# Editing a nanobody against a Glutamicibacter dehydratase

The starting design was a 123-residue nanobody (VHH) that could not be placed with confidence on its target, a putative pterin-4-alpha-carbinolamine dehydratase from Glutamicibacter. All structures and outcomes here were computed, not measured, each effect coming from a comparison of predicted interfaces.

Target sequence: MTSTGPLPRIESGQVPADLPDWMRDDRGLRAAYRFDSSSTALQFIVQVGLRAEQDNRHPHLDWRITTVELRLAPNQPERLSAPEMQLARHISIEASKLDAQVITGNQ

Starting nanobody: EVQLVESGGGLVQPGRSLTLSCAASGFISSFDLMGWYRQAPGKQRELVAAILDEFTAYADSVKGRFTISRDNAKNSIYLQMNSLRPEDTALYYCAKAKDRGAFFFRRSDFVYWGQGTQVTVSS

Backbone model:
């Protein structure tokens, strides 16, 4: 019996191996990054914002000085779609270009 | 209250350059999010370049070829378009978001639009 629910909607198995920055939970995909400066964090936000607009997919974003946390959440309890996955890949690429430190979920 | 007027479009051969200008009738500052959208026939508008303060971002399709800039003294932004290709053919719009603080560049955040200037790259 699956007391946690009969249909897994968001599980780690639904995240491709090429998204190592991202953690899957019951609210979607989550990532967090630390940058060398708040100016670098803002540059990251600007790059992500343009990509999000192009993809018509807008992450929830929380900026705290040098740290940026992002969440890509589904509209319904269903699997994340290919466009959300593609945006997650782009976000990881932009973070890497700016030498971000990936913050693990232990924080 | 803010009117945006684009200019500088035209018909050019592939590989050539154009500079688009967008003059504002009301005050704009470096803290205003501004950008260039383009719309090809039968397609939706797409954001190709954005500027906020000193930071710029570009669509992958134009990165390395297009440069957005701002001249606060002239109350204007520009789009330098180099190495033009037939797929750059579009009506180009200057756009400004509502007052400052927009970080997500959503199309719905852009509330001031120009009439557009046509760029045609013939091949």
């Amino acid at each position: 019996m699956t007391s946690t629910g009969p249909l897994p909607r968001i599980e780690s198995g639904q995240v491709p191996a090429d998204l190592p920055d991202w953690m899957r939970d019951d609210r979607g995909l989550r990532a967090a990054y630390r940058f060398d400066s708040s100016s670098t964090a803002l540059q990251f936000i600007v790059q992500v914002g343009l990509r999000a607009e192009q993809d018509n997919r807008h992450p929830h974003l929380d900026w705290r000085i040098t740290t940026v946390e992002l969440r890509l959440a589904p509209n319904q309890p269903e699997r994340l779609s290919a466009p959300e996955m593609q945006l997650a890949r782009h976000i990881s690429i932009e973070a890497s270009k700016l030498d971000a430190q990936v913050i693990t979920g232990n924080q | 209250e803010v009117q945006l007027v684009e200019s500088g479009g035209g018909l050019v051969q592939p590989g050539r350059s154009l500079t688009l200008s967008c003059a504002a009738s009301g005050f704009i500052s470096s803290f205003d999010l501004m950008g260039w959208y383009r719309q090809a026939p039968g397609k939706q508008r797409e954001l190709v370049a954005a500027i906020l303060d000193e930071f710029t971002a570009y669509a992958d399709s134009v990165k390395g070829r297009f440069t957005i800039s701002r001249d606060n003294a002239k109350n204007s932004i520009y789009l330098q378009m180099n190495s033009l290709r037939p797929e750059d053919t579009a009506l180009y719009y200057c756009a400004k978001a509502k007052d400052r603080g927009a970080f997500f560049f959503r199309r719905s955040d852009f509330v001031y639009w120009g009439q557009g200037t046509q760029v045609t790259v013939s091949s």

Residues are numbered sequentially along each chain, without an antibody numbering scheme.

1. Changing arginine 100 to alanine and phenylalanine 104 to methionine, both in the binder's CDR3 loop, was a predicted improvement. A defined pose appeared, with Met104 against the target's His58, Pro59 and Leu61, while Ala100 made no lasting contact. Flexible methionine may have fitted that patch better than a rigid ring, though neither edit was tested alone. Both were carried forward in the running best.

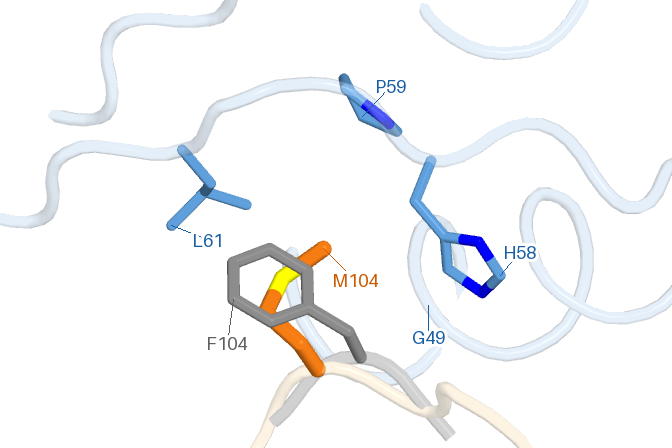
Phenylalanine 104 to methionine, with the old side chain gray, the new one orange, and target residues Gly49, His58, Pro59 and Leu61 blue. Throughout, dashed lines are the polar contacts of just the one model drawn; a bond that most other predictions lack is treated as absent in the text.

2. Predicted affinity after changing leucine 52 to isoleucine in CDR2 and phenylalanine 103 to valine in CDR3 turned out lower. Leu52 had rested on the target's Val46, and Phe103 on its Ile45 and Leu61. Both replacements were hydrophobic too, yet the pose became uncertain. The contacts did not reveal why, and the pair was dropped.

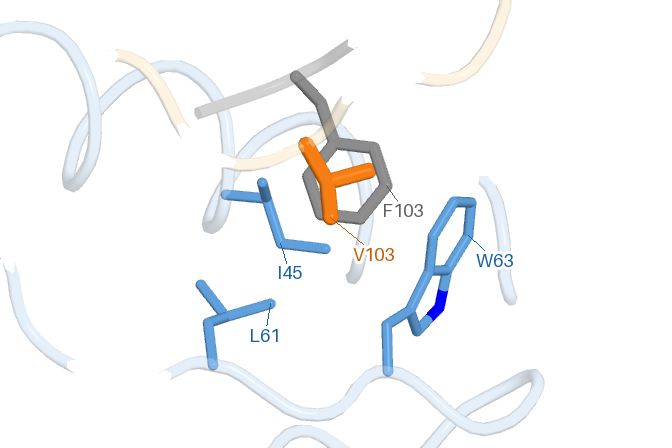
Phenylalanine 103 to valine, beside target Ile45, Leu61 and Trp63.

3. The variant changing alanine 59 to valine in CDR2 and arginine 106 to asparagine in CDR3 was modelled as far looser than the running best. Ala59 had grazed the target's Leu50 and Gln54, and Arg106 had lain against its His58. No reliable pose remained. Asparagine may have been too short to reach the histidine, or branched valine too bulky for its place.

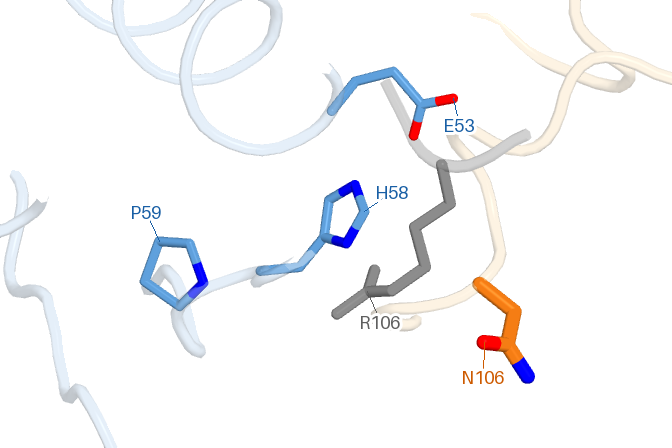
Arginine 106 to asparagine, overlaid on the earlier pose near target Glu53, His58 and Pro59.

4. When phenylalanine 55 to histidine and arginine 106 to leucine were introduced, the prediction was looser binding. In CDR2, Phe55 had covered the target's helical residues Ser39, Leu42, Gln43 and Val46, a surface that a smaller, more polar ring probably suited less well. Leucine also replaced the arginine that met target His58, so either edit could have caused the uncertain placement that followed.

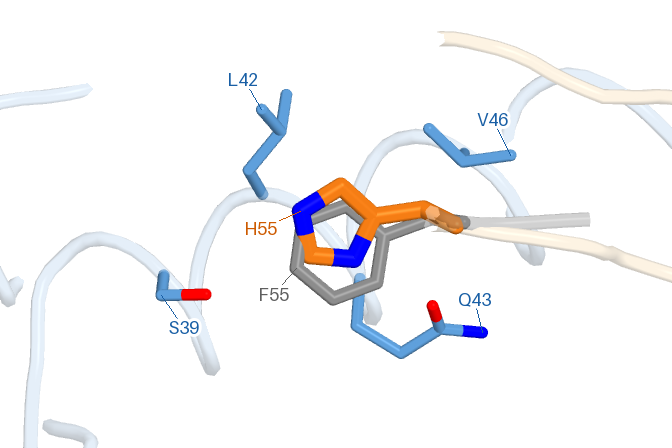
Phenylalanine 55 to histidine, beside target Ser39, Leu42, Gln43 and Val46.

5. Changing alanine 50 to leucine and alanine 57 to histidine, both in CDR2, merited a look because it greatly impaired predicted binding. Ala57 had sat against the target's Val46, Gln47 and Leu50, and the binder's Ala50 had just brushed that leucine. The variant found no settled pose, suggesting too little room for one or both larger side chains so near the helix.

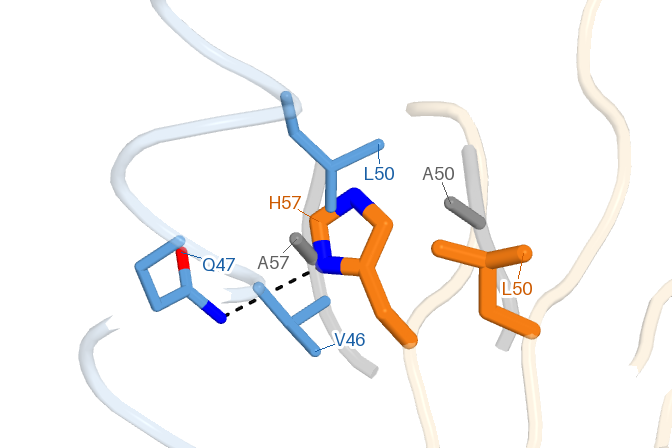
Alanine 57 to histidine and alanine 50 to leucine, beside target Val46, Gln47 and Leu50.

6. Changing phenylalanine 103 to histidine and arginine 106 to tyrosine was a large predicted setback. The old residues had met the target's Ile45 and Leu61, and its His58, respectively, but the variant could not be placed reliably. Burying polar histidine against aliphatic side chains may have been costly, and tyrosine may have lacked arginine's flexibility.

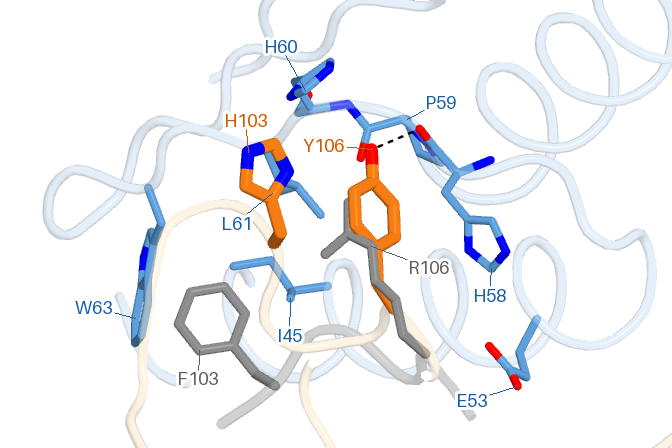
Arginine 106 to tyrosine and phenylalanine 103 to histidine, near target Ile45, Glu53, His58 and Leu61.

7. Computed affinity following alanine 102 to serine and methionine 104 to leucine came out lower. Ala102, in CDR3, had no persistent partner, whereas Met104 had occupied the target's patch of His58, Pro59 and Leu61. The pose became doubtful. Leucine is hydrophobic but shorter and branched, so shape may have mattered, although the serine could also have disturbed the loop.

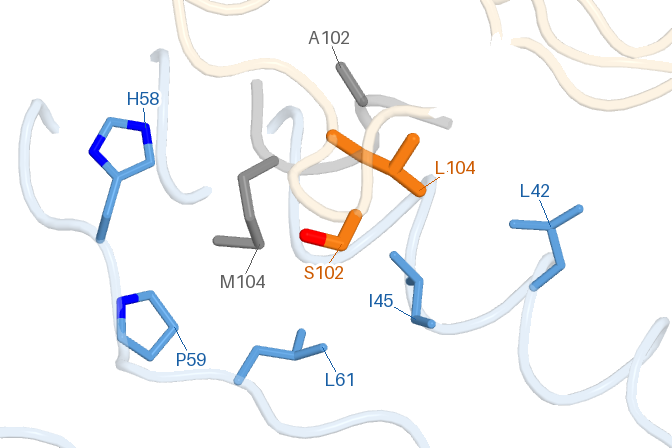
Methionine 104 to leucine and alanine 102 to serine, near target Leu42, Ile45, His58, Pro59 and Leu61.

8. The variant changing leucine 33 to proline in CDR1 and phenylalanine 103 to valine was modelled as far tighter than the running best, and replaced it. Position 33 made no steady contact before or after. Val103 kept the target's Ile45 and exchanged Leu61 for Leu42, while Met104 gained target Ile45 and Val48. The binder's framework Glu46 also gained a hydrogen bond to target Gln54. Since the same valine appeared in variant 2, its value seemed to depend on context. Proline, which restricts the backbone, may have helped by shaping the loops.

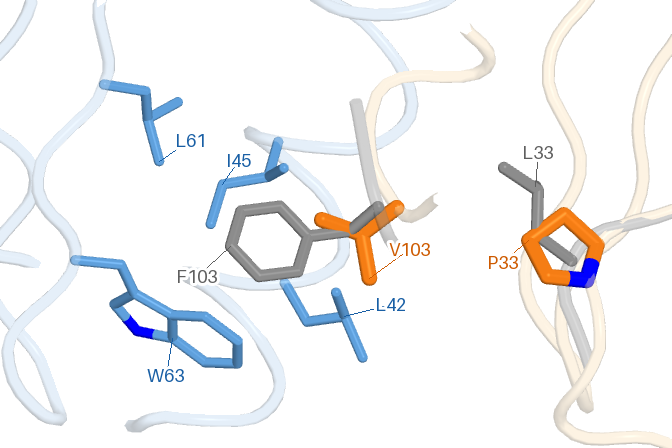
Phenylalanine 103 to valine and leucine 33 to proline, with target Leu42, Ile45, Leu61 and Trp63.

9. Introducing tyrosine 58 to arginine in CDR2 and arginine 106 to glycine gave much looser predicted binding. The binder's Tyr58 had only skimmed target Leu50, while Arg106 had still leaned on target His58. No dependable pose survived. Glycine removed the side chain making that contact and may have slackened CDR3, though the new charge in CDR2 could have contributed.

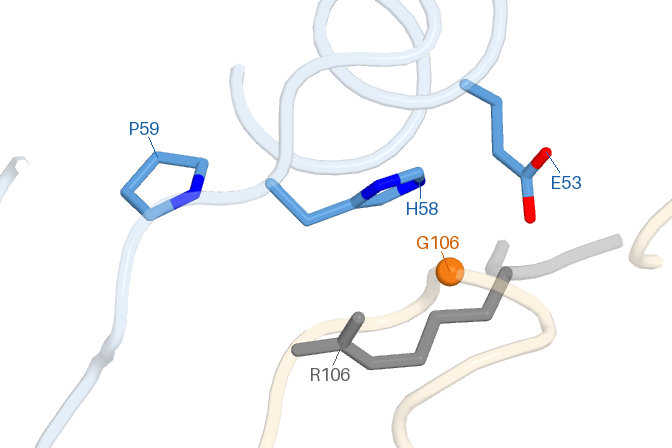
Arginine 106 to glycine, beside target Glu53, His58 and Pro59.

10. Changing tyrosine 58 to tryptophan and arginine 107 to glutamine was of interest because it impaired modelled binding. In CDR3, Gln107 kept the backbone hydrogen bond to target Glu53 but gave up a complementary charge. Trp58 formed a backbone hydrogen bond to target Gln47, and the binder's Thr56 switched its own from Gln47 to Gln43. Phe55 lost target Val46, and Val103 lost target Leu42. The new bonds apparently did not repay these losses.

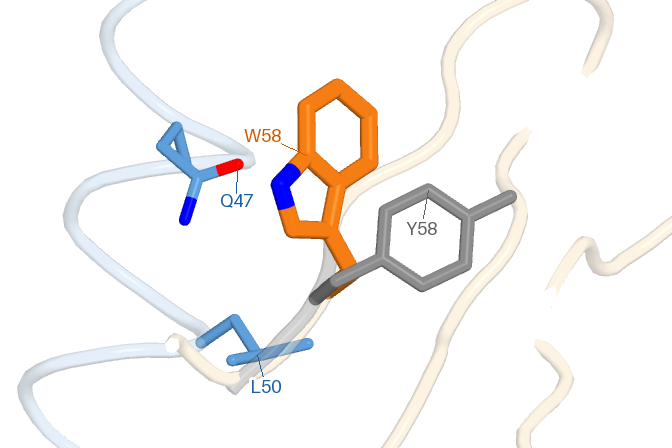
Tyrosine 58 to tryptophan, beside target Gln47 and Leu50.

11. Changing methionine 104 to asparagine and phenylalanine 105 to glutamate was, by prediction, a severe setback. Met104 had touched the target's Ile45, Val48, Gly49, His58, Pro59 and Leu61, with a backbone hydrogen bond to His58. Phe105 had covered target Val46, Gly49 and Leu50, where glycine leaves room for a ring. The pose was no longer well defined, plausibly because polar and charged groups gain little for shedding water on so nonpolar a surface.

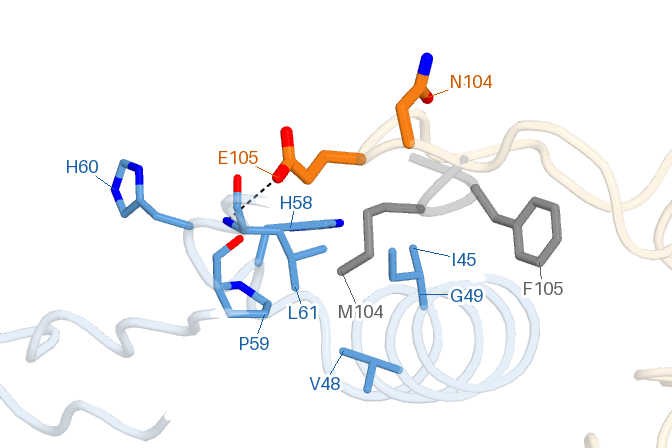
Methionine 104 to asparagine and phenylalanine 105 to glutamate, near target Ile45, Val48, Gly49, His58 and Leu61.

12. Expected affinity after threonine 56 to serine and tyrosine 58 to tryptophan turned out lower. As in variant 10, Trp58 made a backbone hydrogen bond to target Gln47, residue 56 switched to target Gln43, and Phe55 lost target Val46. Ala59 also left target Gln54, although Arg107 gained a salt bridge with target Glu53. The repeated pattern suggested that the bulky tryptophan displaced CDR2, but it was never tested alone.

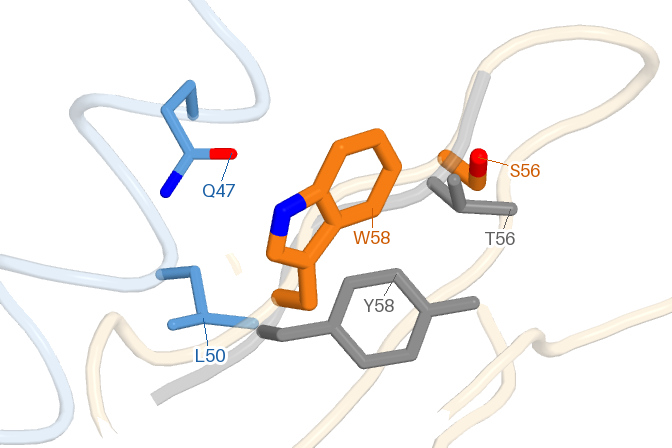
Threonine 56 to serine and tyrosine 58 to tryptophan, beside target Gln47 and Leu50.

13. With phenylalanine 55 to glutamine and threonine 56 to arginine introduced, the model showed far looser binding. Phe55 had rested on the target's Leu42, Gln43 and Val46, and Thr56 had made a backbone hydrogen bond to its Gln47. The variant had no convincing placement. Glutamine probably covered the helix poorly, and the long, charged arginine may have added to the disturbance.

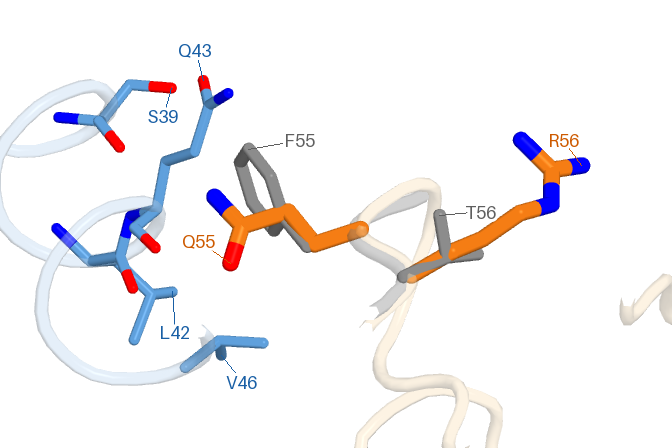
Phenylalanine 55 to glutamine and threonine 56 to arginine, overlaid on the earlier pose near target Ser39, Leu42, Gln43 and Val46.

14. Changing methionine 104 to phenylalanine and serine 108 to aspartate deserved attention because it sharply impaired predicted binding. Phe104 touched the same target residues as methionine but lacked the backbone hydrogen bond to His58. The binder's Glu46 also lost its bond to target Gln54, though Arg107 gained the salt bridge with target Glu53. Position 108, in CDR3, had no stable contact either way. As variant 1 suggested, the ring may have fitted less well, but an effect of the added charge could not be excluded.

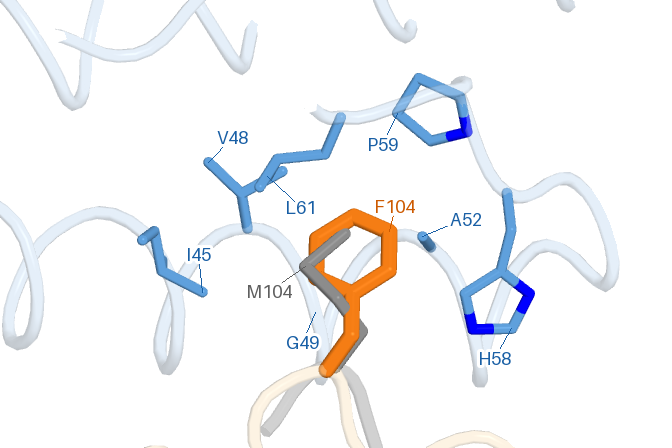
Methionine 104 to phenylalanine, among target Ile45, Val48, Gly49, Ala52, His58, Pro59 and Leu61.

15. The variant changing phenylalanine 55 to methionine and tyrosine 58 to phenylalanine was computed to be far looser than the running best. It removed the ring lying on target Leu42, Gln43 and Val46, along with the hydroxyl of a residue that scarcely reached target Leu50. The pose became unreliable. Position 55 may have needed a flat aromatic face as well as hydrophobicity, though the hydroxyl's role remained unresolved.

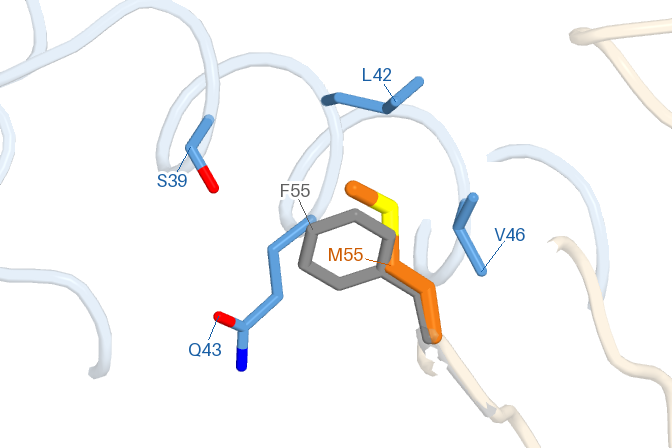
Phenylalanine 55 to methionine, overlaid on the earlier pose near target Ser39, Leu42, Gln43 and Val46.

16. Changing leucine 52 to isoleucine and valine 111 to alanine was a predicted improvement, and both edits were kept. Ile52 retained target Val46 and added Leu42, while position 111 in CDR3 remained without a steady contact. Arg107 gained the salt bridge with target Glu53, although Ala59, Val103 and Met104 lost target Gln54, Leu42 and Ile45, respectively. Isoleucine's branching may have suited the helix in this setting. Ile52 and Val103 had fared worse together in variant 2, which lacked only Pro33 and Ala111, so residues outside the contact surface evidently mattered.

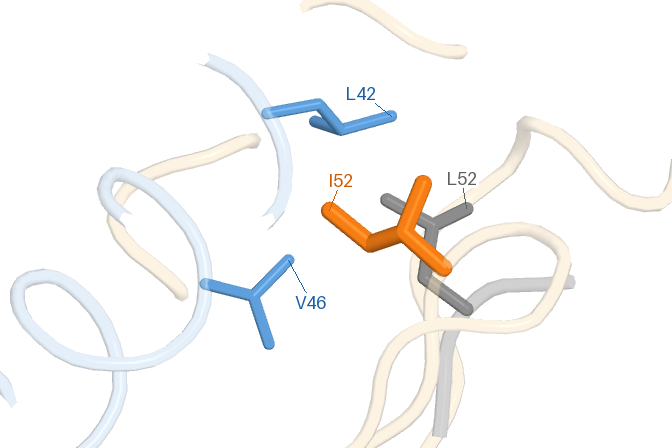
Leucine 52 to isoleucine, beside target Leu42 and Val46.

Variant 16 was the best overall, with a confidently modelled interface and far better predicted binding than the start. It carried leucine 33 to proline, leucine 52 to isoleucine, arginine 100 to alanine, phenylalanine 103 to valine, phenylalanine 104 to methionine and valine 111 to alanine.

Final nanobody: EVQLVESGGGLVQPGRSLTLSCAASGFISSFDPMGWYRQAPGKQRELVAAIIDEFTAYADSVKGRFTISRDNAKNSIYLQMNSLRPEDTALYYCAKAKDAGAVMFRRSDFAYWGQGTQVTVSS

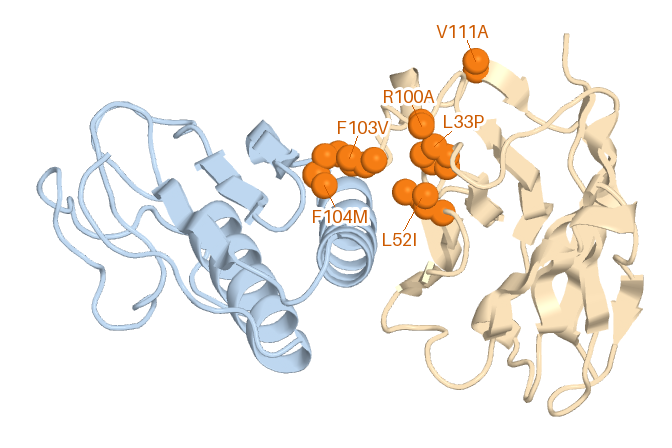
The final complex, with the target pale blue, the binder pale orange, and side chains that differ from the start as orange spheres.

The predictions favored nonpolar cover for the target's helix from Leu42 to Leu50 and for its neighboring His58, Pro59 and Leu61. In the binder's CDR2, this meant an aliphatic residue at 52, phenylalanine at 55 and small residues at 50 and 57. In CDR3, it meant a compact hydrophobe at 103 (accompanied by Pro33 in CDR1), flexible methionine at 104, an aromatic ring at 105 and arginine at 106. Polar contacts completed the interface: Arg107 and framework Tyr37 with target Glu53, framework Glu46 and Leu47 with target Gln54, and Thr56 with target Gln47, the last two through backbone hydrogen bonds.

The predictions disfavored variants with polar residues at binder positions 55 and 103 to 105, added bulk at 50, 57 or 58, or any tested replacement of Arg106. Because every variant paired two edits, these preferences remained inferences, best applied with the surrounding loops in mind.